The binder covers a patch of an SgcJ/EcaC family oxidoreductase from Actinomycetes where a helix, nearby loops and parts of the strands meet. The surface mixes positively charged arginines, a pair of leucines and a glutamine-bearing loop. Every structure and outcome here is a computed prediction, and none comes from an assay.

The target: MTGEAARTTDTDRTRAVWATMARGWKAGSAELFASIFAEDVDFISVRGTAEKGRERVRARHALLFEGQYRDTVLEIRPDLVRHLRGGAVIVHATTRVIRPDGSSMSLTHAQAVLVEDAGAWHIAAFHNMIPAVP

The starting design, a 66-residue minibinder: MREFSKEELDYLERLVGGPPNYENFKTAEELEKFLYEILEDLPEELIEEYAEYAIERYEEEKRRSQ

This is the structural model for those sequences.
């Protein structure tokens, strides 16, 4: 009982991060989308290159939201949420970019490390990948 | 114009966020600018070749829509 309730509470504490991510995407707002990342986030994209900082994340998604991803929505499913010593949380998530007609443009798997600061959770490290096989 | 293999096209499409949403670009110039910006880490010759391919596809889509 206590262990199950604690895991549910931990899931609830990080849920706002994913909700804000999806809301920023739907609004086409790179600033809102990027706000859930730590200022000094370590980000590895599907390209496999490491990128540093919230501003880098914002700029790349601004390009995508102005054209390629306009009118799309991001579907996010957290598959794993695990609390680490020291308070950080590891999340595994599956994400899909969905066109207005309901078709999927892409599907990725991500590992994220979330940290809490001043009552808000941010992504401190993010590693995105395209699964090799369905 | 260079011929791309299916594998090369799949790779490049992943880097630009999936199959191009051609209707979301008002002009071929907008599409070209996007491709150069989003693919900035690739060799410039490859970006130029892919942009030429993508622009031709864009123009075909525009003709089909008329």

At the start, the binder's second helix sets F34 and I38 against target L63 and L64. The loop between its first two helices hydrogen-bonds along target G67 to R70, while binder E40 and D41 form salt bridges with target R56 and R47. A script picks the replacements, always in the binder, and each design is made from and compared with the best so far, the incumbent.

What does P19L+L42D, a change in two loops, do?

Result: The design is predicted to bind far worse, with no reliable placement on the target. P19 had a backbone hydrogen bond to target Q68, and L42 had no lasting contact. Losing proline's rigidity or charging a hydrophobic position could each disturb the binder's shape.

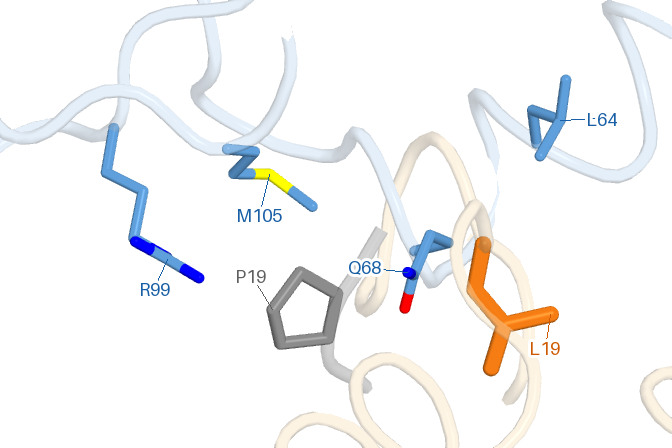
P19L, overlaid on the earlier design's pose, near target Q68, R99 and M105, with the old side chain gray, the new one orange and target residues blue. In every panel, a dashed line is a polar contact in that particular model; the text follows the consensus of the predictions, so the two can differ.

How does E37F, in the second helix, fare?

Result: It is predicted to bind worse. The glutamate rested against target L63, and the phenylalanine touches R60 as well. Elsewhere, binder N21 loses its contacts with target R99 and M105, so the ring may shift how the binder sits.

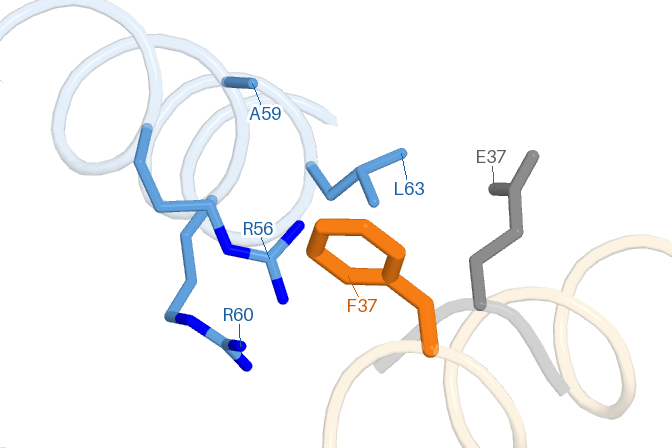
E37F beside target R56, A59, R60 and L63.

What about P19Y+E37D?

Result: Predicted binding is far worse. The model cannot place this binder with confidence, leaving no trustworthy counterpart to P19's bond with target Q68 or E37's contact with L63. Tyrosine frees the loop backbone and aspartate suits helices less than glutamate does, so either could be responsible.

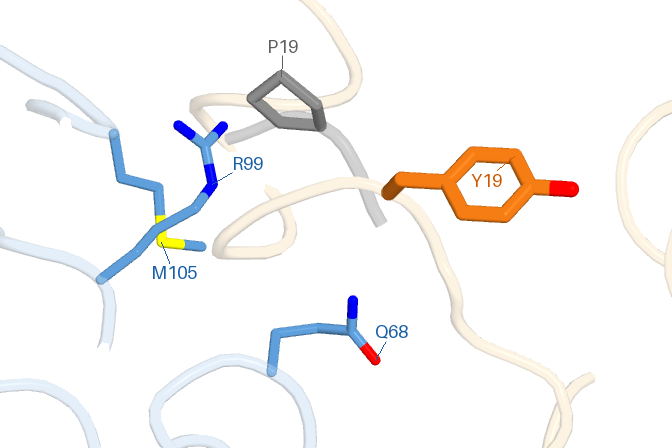
P19Y near target Q68, R99 and M105.

What happens with G18L, in the loop between the helices?

Result: This design is predicted to bind far worse. G18 hydrogen-bonded to target Q68 through its backbone, and with leucine no convincing pose emerges. Glycine fits tight spaces and adopts backbone angles that other residues resist, and the loop may depend on either ability.

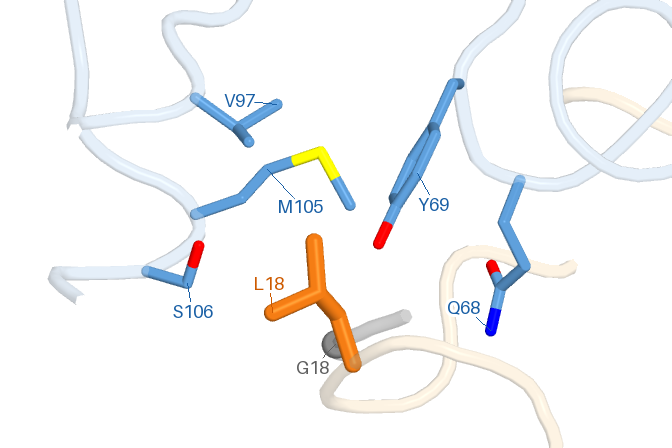
G18L among target Q68, Y69, M105 and S106.

And G18L+E40Q?

Result: The pair is predicted to bind far worse, again without a dependable pose. Glutamine removes the charge behind E40's salt bridge to target R56, but G18L alone already has this outcome, so little can be learned about position 40.

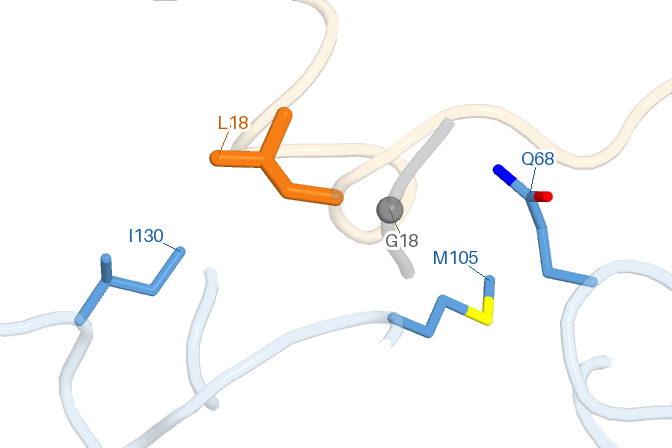
G18L near target Q68, M105 and I130.

Where does L15E+N21S, both in that same loop, leave things?

Result: It is predicted to bind far worse, and its position is uncertain. L15 lay against target R47, while N21 hydrogen-bonded to Q68 and R99 and touched M105. Serine may be too short to stand in for asparagine, though the glutamate's effect cannot be separated out.

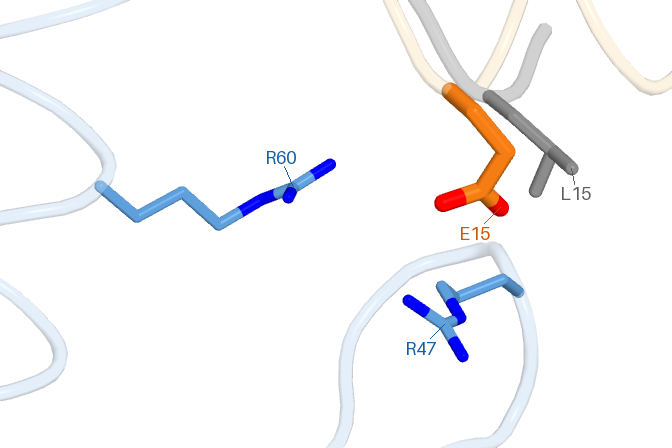
L15E beside target R47 and R60.

What does the loop make of P20E?

Result: Predicted binding becomes far worse, with no secure pose. P20 only grazed target Q68, so lost contacts do not explain this. The new charge or a change in the loop's shape might.

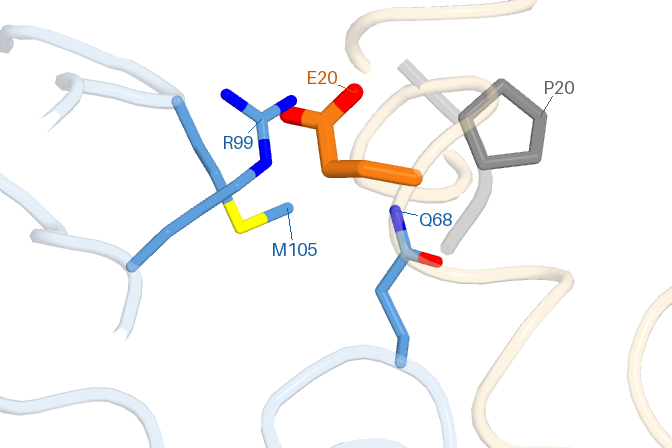
P20E, overlaid on the earlier design's pose, near target Q68, R99 and M105.

What does E40Q do alone?

Result: The design is predicted to bind worse. The salt bridge to target R56 disappears, and the glutamine finds no regular partner. Binder N21 also loses target R99 and M105, and binder N24 stops resting on target G67. Glutamine is nearly glutamate's size, which suggests that negative charge is what matters beside these arginines.

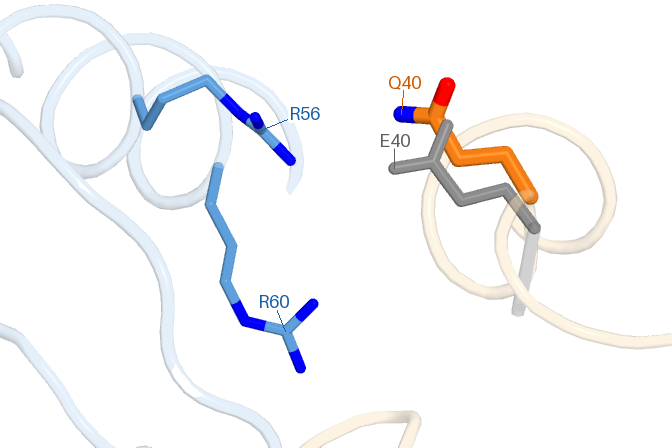
E40Q facing target R56 and R60.

How does P20I+E40D compare?

Result: It is predicted to bind far better and becomes the incumbent. I20 only brushes target Q68, as proline did. D40 keeps the negative charge but trades the R56 salt bridge for a glancing contact with R60, and binder N24 gains a hydrogen bond to the backbone of target Q68. These modest changes do not account for so large a gain, and neither replacement can be credited alone.

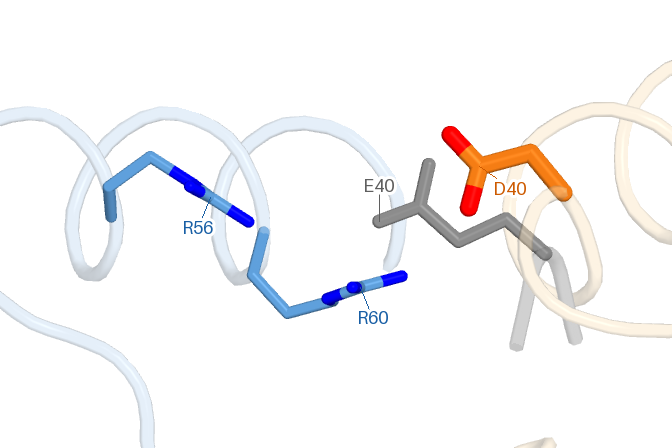
E40D facing target R56 and R60.

With P20I+E40D carried forward, what does L15Y do?

Result: The design is predicted to bind about as well as the incumbent, which stays. Leucine and tyrosine both lie against target R47 and hydrogen-bond to it through their backbone. The position evidently has room for a ring, but the ring adds no new interaction.

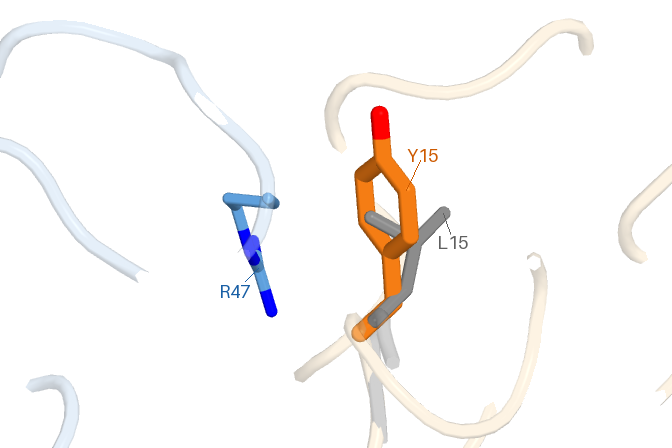
L15Y beside target R47.

What comes of G18D?

Result: Predicted binding is far worse. Glycine's backbone bond to target Q68 gives way to a complex the model cannot settle on. A short acid fares like hydrophobic leucine, pointing to size or backbone geometry more than polarity.

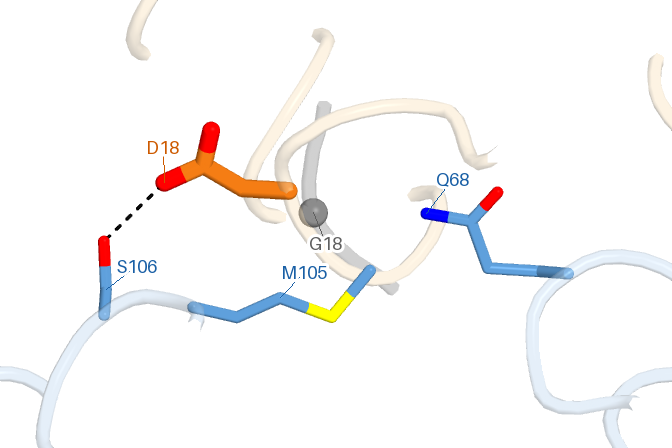
G18D near target Q68, M105 and S106.

How does the second helix take E37W?

Result: The design is predicted to bind worse. Tryptophan spreads from target L63 onto R60 and L64, and binder D41 picks up target T49. However, binder I38 loses target L63, and binder L15 loses its backbone bond to R47. As with phenylalanine, a large ring seems to gain local contact at the expense of the fit elsewhere.

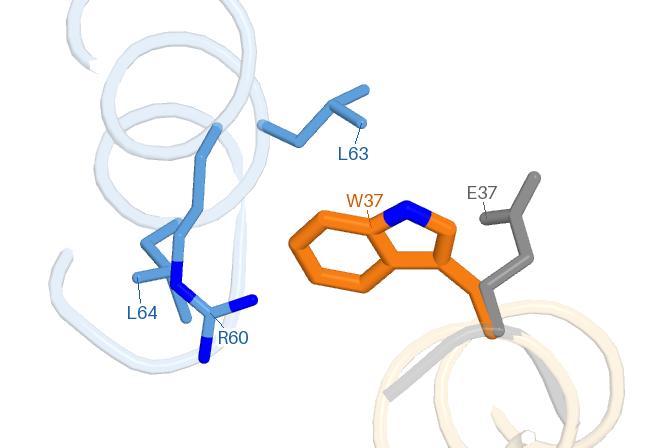
E37W against target R60, L63 and L64, with the old binder overlaid on the new pose.

What follows from P19N+F25M?

Result: The pair is predicted to bind far worse and yields no credible pose. P19 bonded to target Q68, and the F25 ring covered G67 and Q68. Both new residues are more flexible, which may loosen the loop, but their effects are entangled.

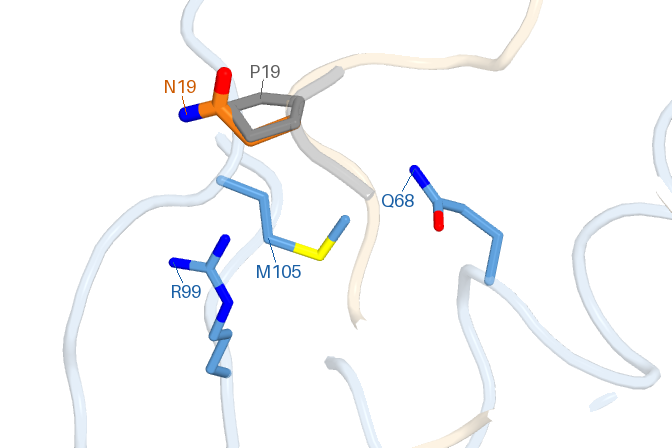
P19N near target Q68, R99 and M105.

What about G18S, which adds a small polar side chain?

Result: This too is predicted to bind far worse. Serine keeps the backbone bond to target Q68 and adds a side-chain one, and binder N21 now leans on Q68. Yet binder P19 and N21 lose their backbone bonds to Q68, as does L15 to R47. Even a small side chain appears to pull the loop out of alignment.

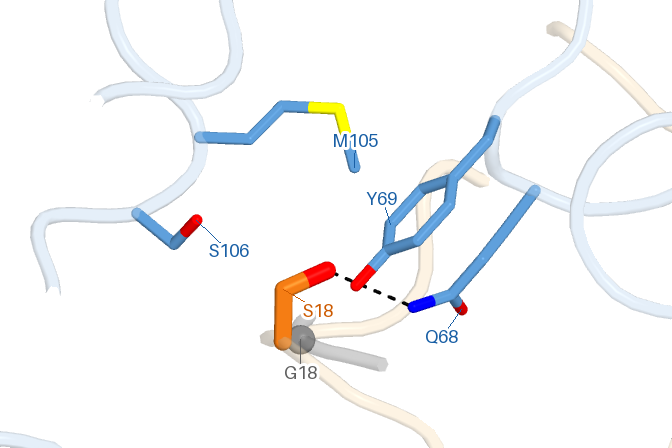
G18S among target Q68, Y69, M105 and S106.

And G18R, with a long, positive side chain?

Result: It is predicted to bind far worse. No reliable pose remains in which to look for the backbone bond to target Q68. Hydrophobic, acidic, polar and basic replacements all fare badly here, suggesting that the loop needs glycine itself.

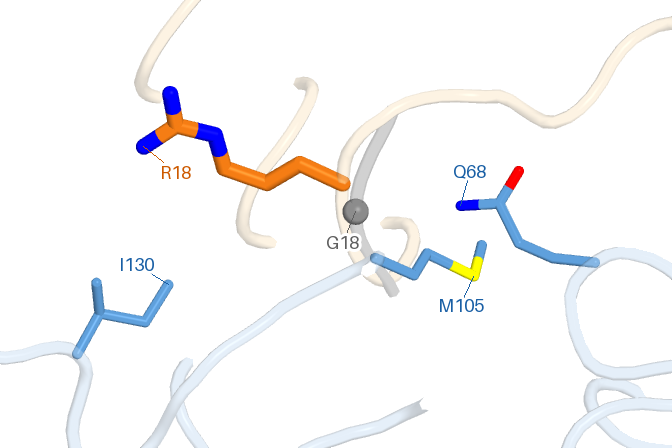
G18R near target Q68, M105 and I130.

What does R14K+I38H, one replacement in each of the first two helices, do?

Result: Predicted binding is far worse, and the placement is doubtful. R14 touched target I130. I38 nestled against R60, L63 and L64, with backbone bonds to R47 and R60. Polar histidine is plausibly a poor match for the leucines, though the lysine may contribute.

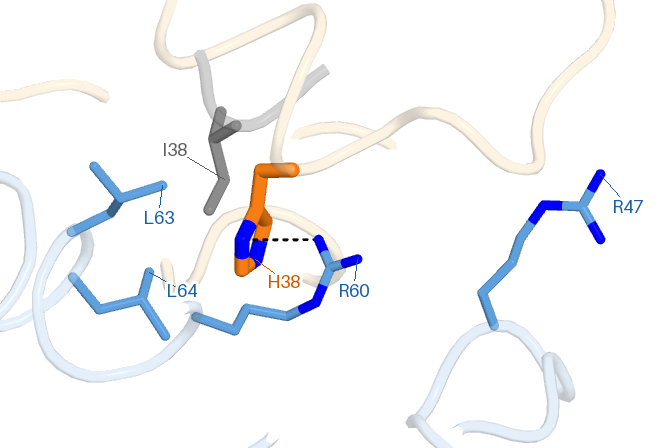
I38H among target R47, R60, L63 and L64.

How does N21P+F34I fare?

Result: The design is predicted to bind far worse, with no well-defined pose. Proline has neither the backbone NH nor the side-chain amide that N21 could offer to target Q68 and R99. Isoleucine is smaller than the F34 ring that covered L64 and Q68. Either loss could suffice.

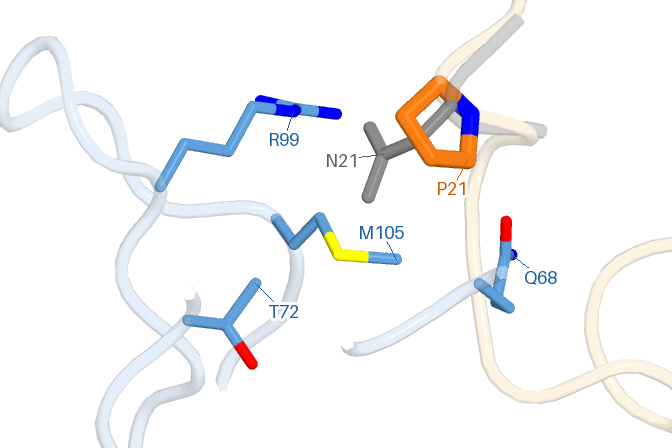
N21P, overlaid on the earlier design's pose, near target Q68, T72, R99 and M105.

What happens with I38V+D40E?

Result: It is predicted to bind far worse. Valine keeps the backbone bond to target R60, but loses the one to R47 and the close fit against R60, L63 and L64. E40 only skims R56 and R60. Binder P19 gains target M105, while binder L15 loses its backbone bond to R47. The lost hydrophobic contact is a likely cause, but the design also reverses half of the earlier P20I+E40D change.

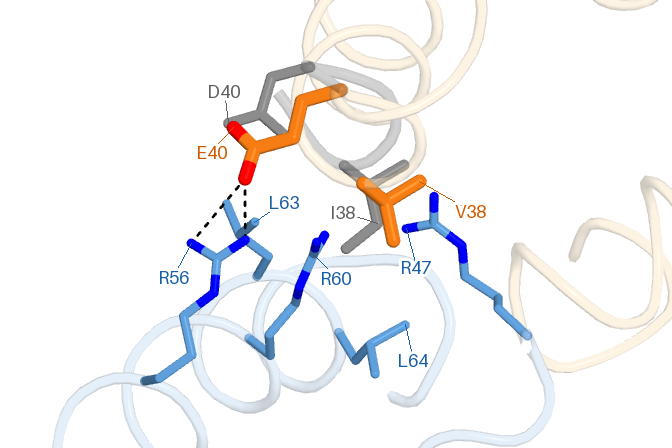
I38V and D40E with target R47, R56, R60, L63 and L64.

What does L15D, just after the first helix, do?

Result: The design is predicted to bind better and takes over as the incumbent. Where leucine offered target R47 nonpolar contact and a backbone bond, aspartate stays against it, forms a salt bridge, and hydrogen-bonds to S45 and the backbone of V46 and R47. Binder Y11 and L12 also gain backbone bonds to R47. This apparently outweighs the loss of bonds from binder G17, G18 and N21 to target Y69, Q68 and R99, respectively. It also suggests that negative charge at position 15 was not in itself the trouble with L15E+N21S.

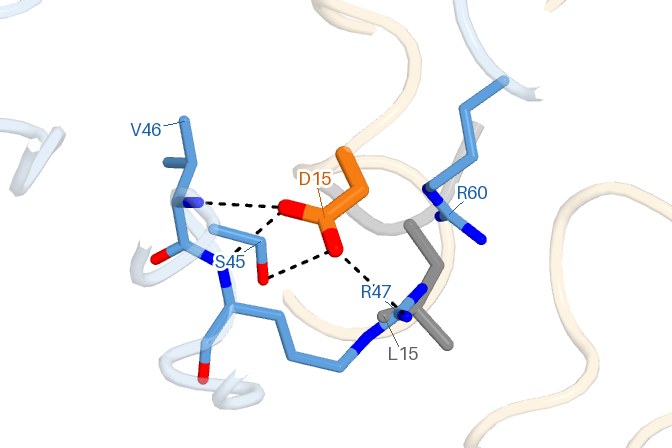
L15D with target S45, V46, R47 and R60.

The best design overall carries L15D+P20I+E40D. It has a confidently modelled interface and is predicted to bind far better than the start.

Its sequence: MREFSKEELDYLERDVGGPINYENFKTAEELEKFLYEILDDLPEELIEEYAEYAIERYEEEKRRSQ

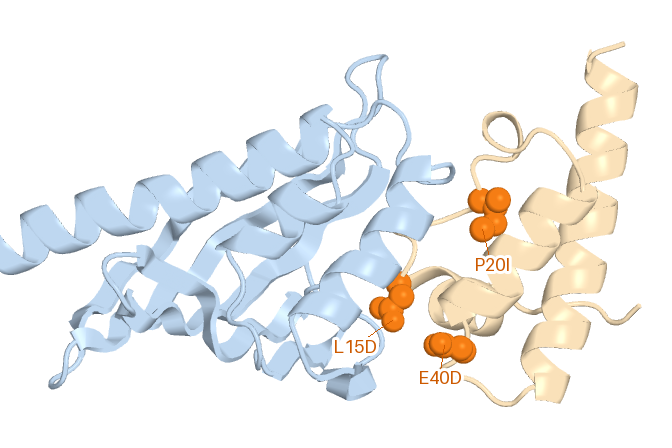
The final complex, with the target pale blue, the binder pale orange and the side chains that differ from the start as orange spheres.

For this target, the predictions favor acids facing the arginines. In the final model, binder D15 and D41 pair with target R47, and D40 bridges R56 and R60. A short acid at position 15 also reaches target S45 and the neighboring backbone, which tyrosine does not, and neutralizing position 40 is predicted to weaken binding.

Against target L63 and L64, the predictions favor keeping the hydrophobic binder residues F34 and I38, though both were changed only in pairs. Large aromatics at binder position 37 are best avoided, despite the extra surface they touch.

Along target G67 to R70, the models favor a loop whose shape supports hydrogen bonds from binder V16, P19, N21 and N24, with F25 lying alongside. Glycine at binder position 18 is the clearest preference. P19 and N21 look worth keeping, on evidence from paired replacements only, and position 20 accepts isoleucine, at least alongside D40, whereas glutamate is one to avoid.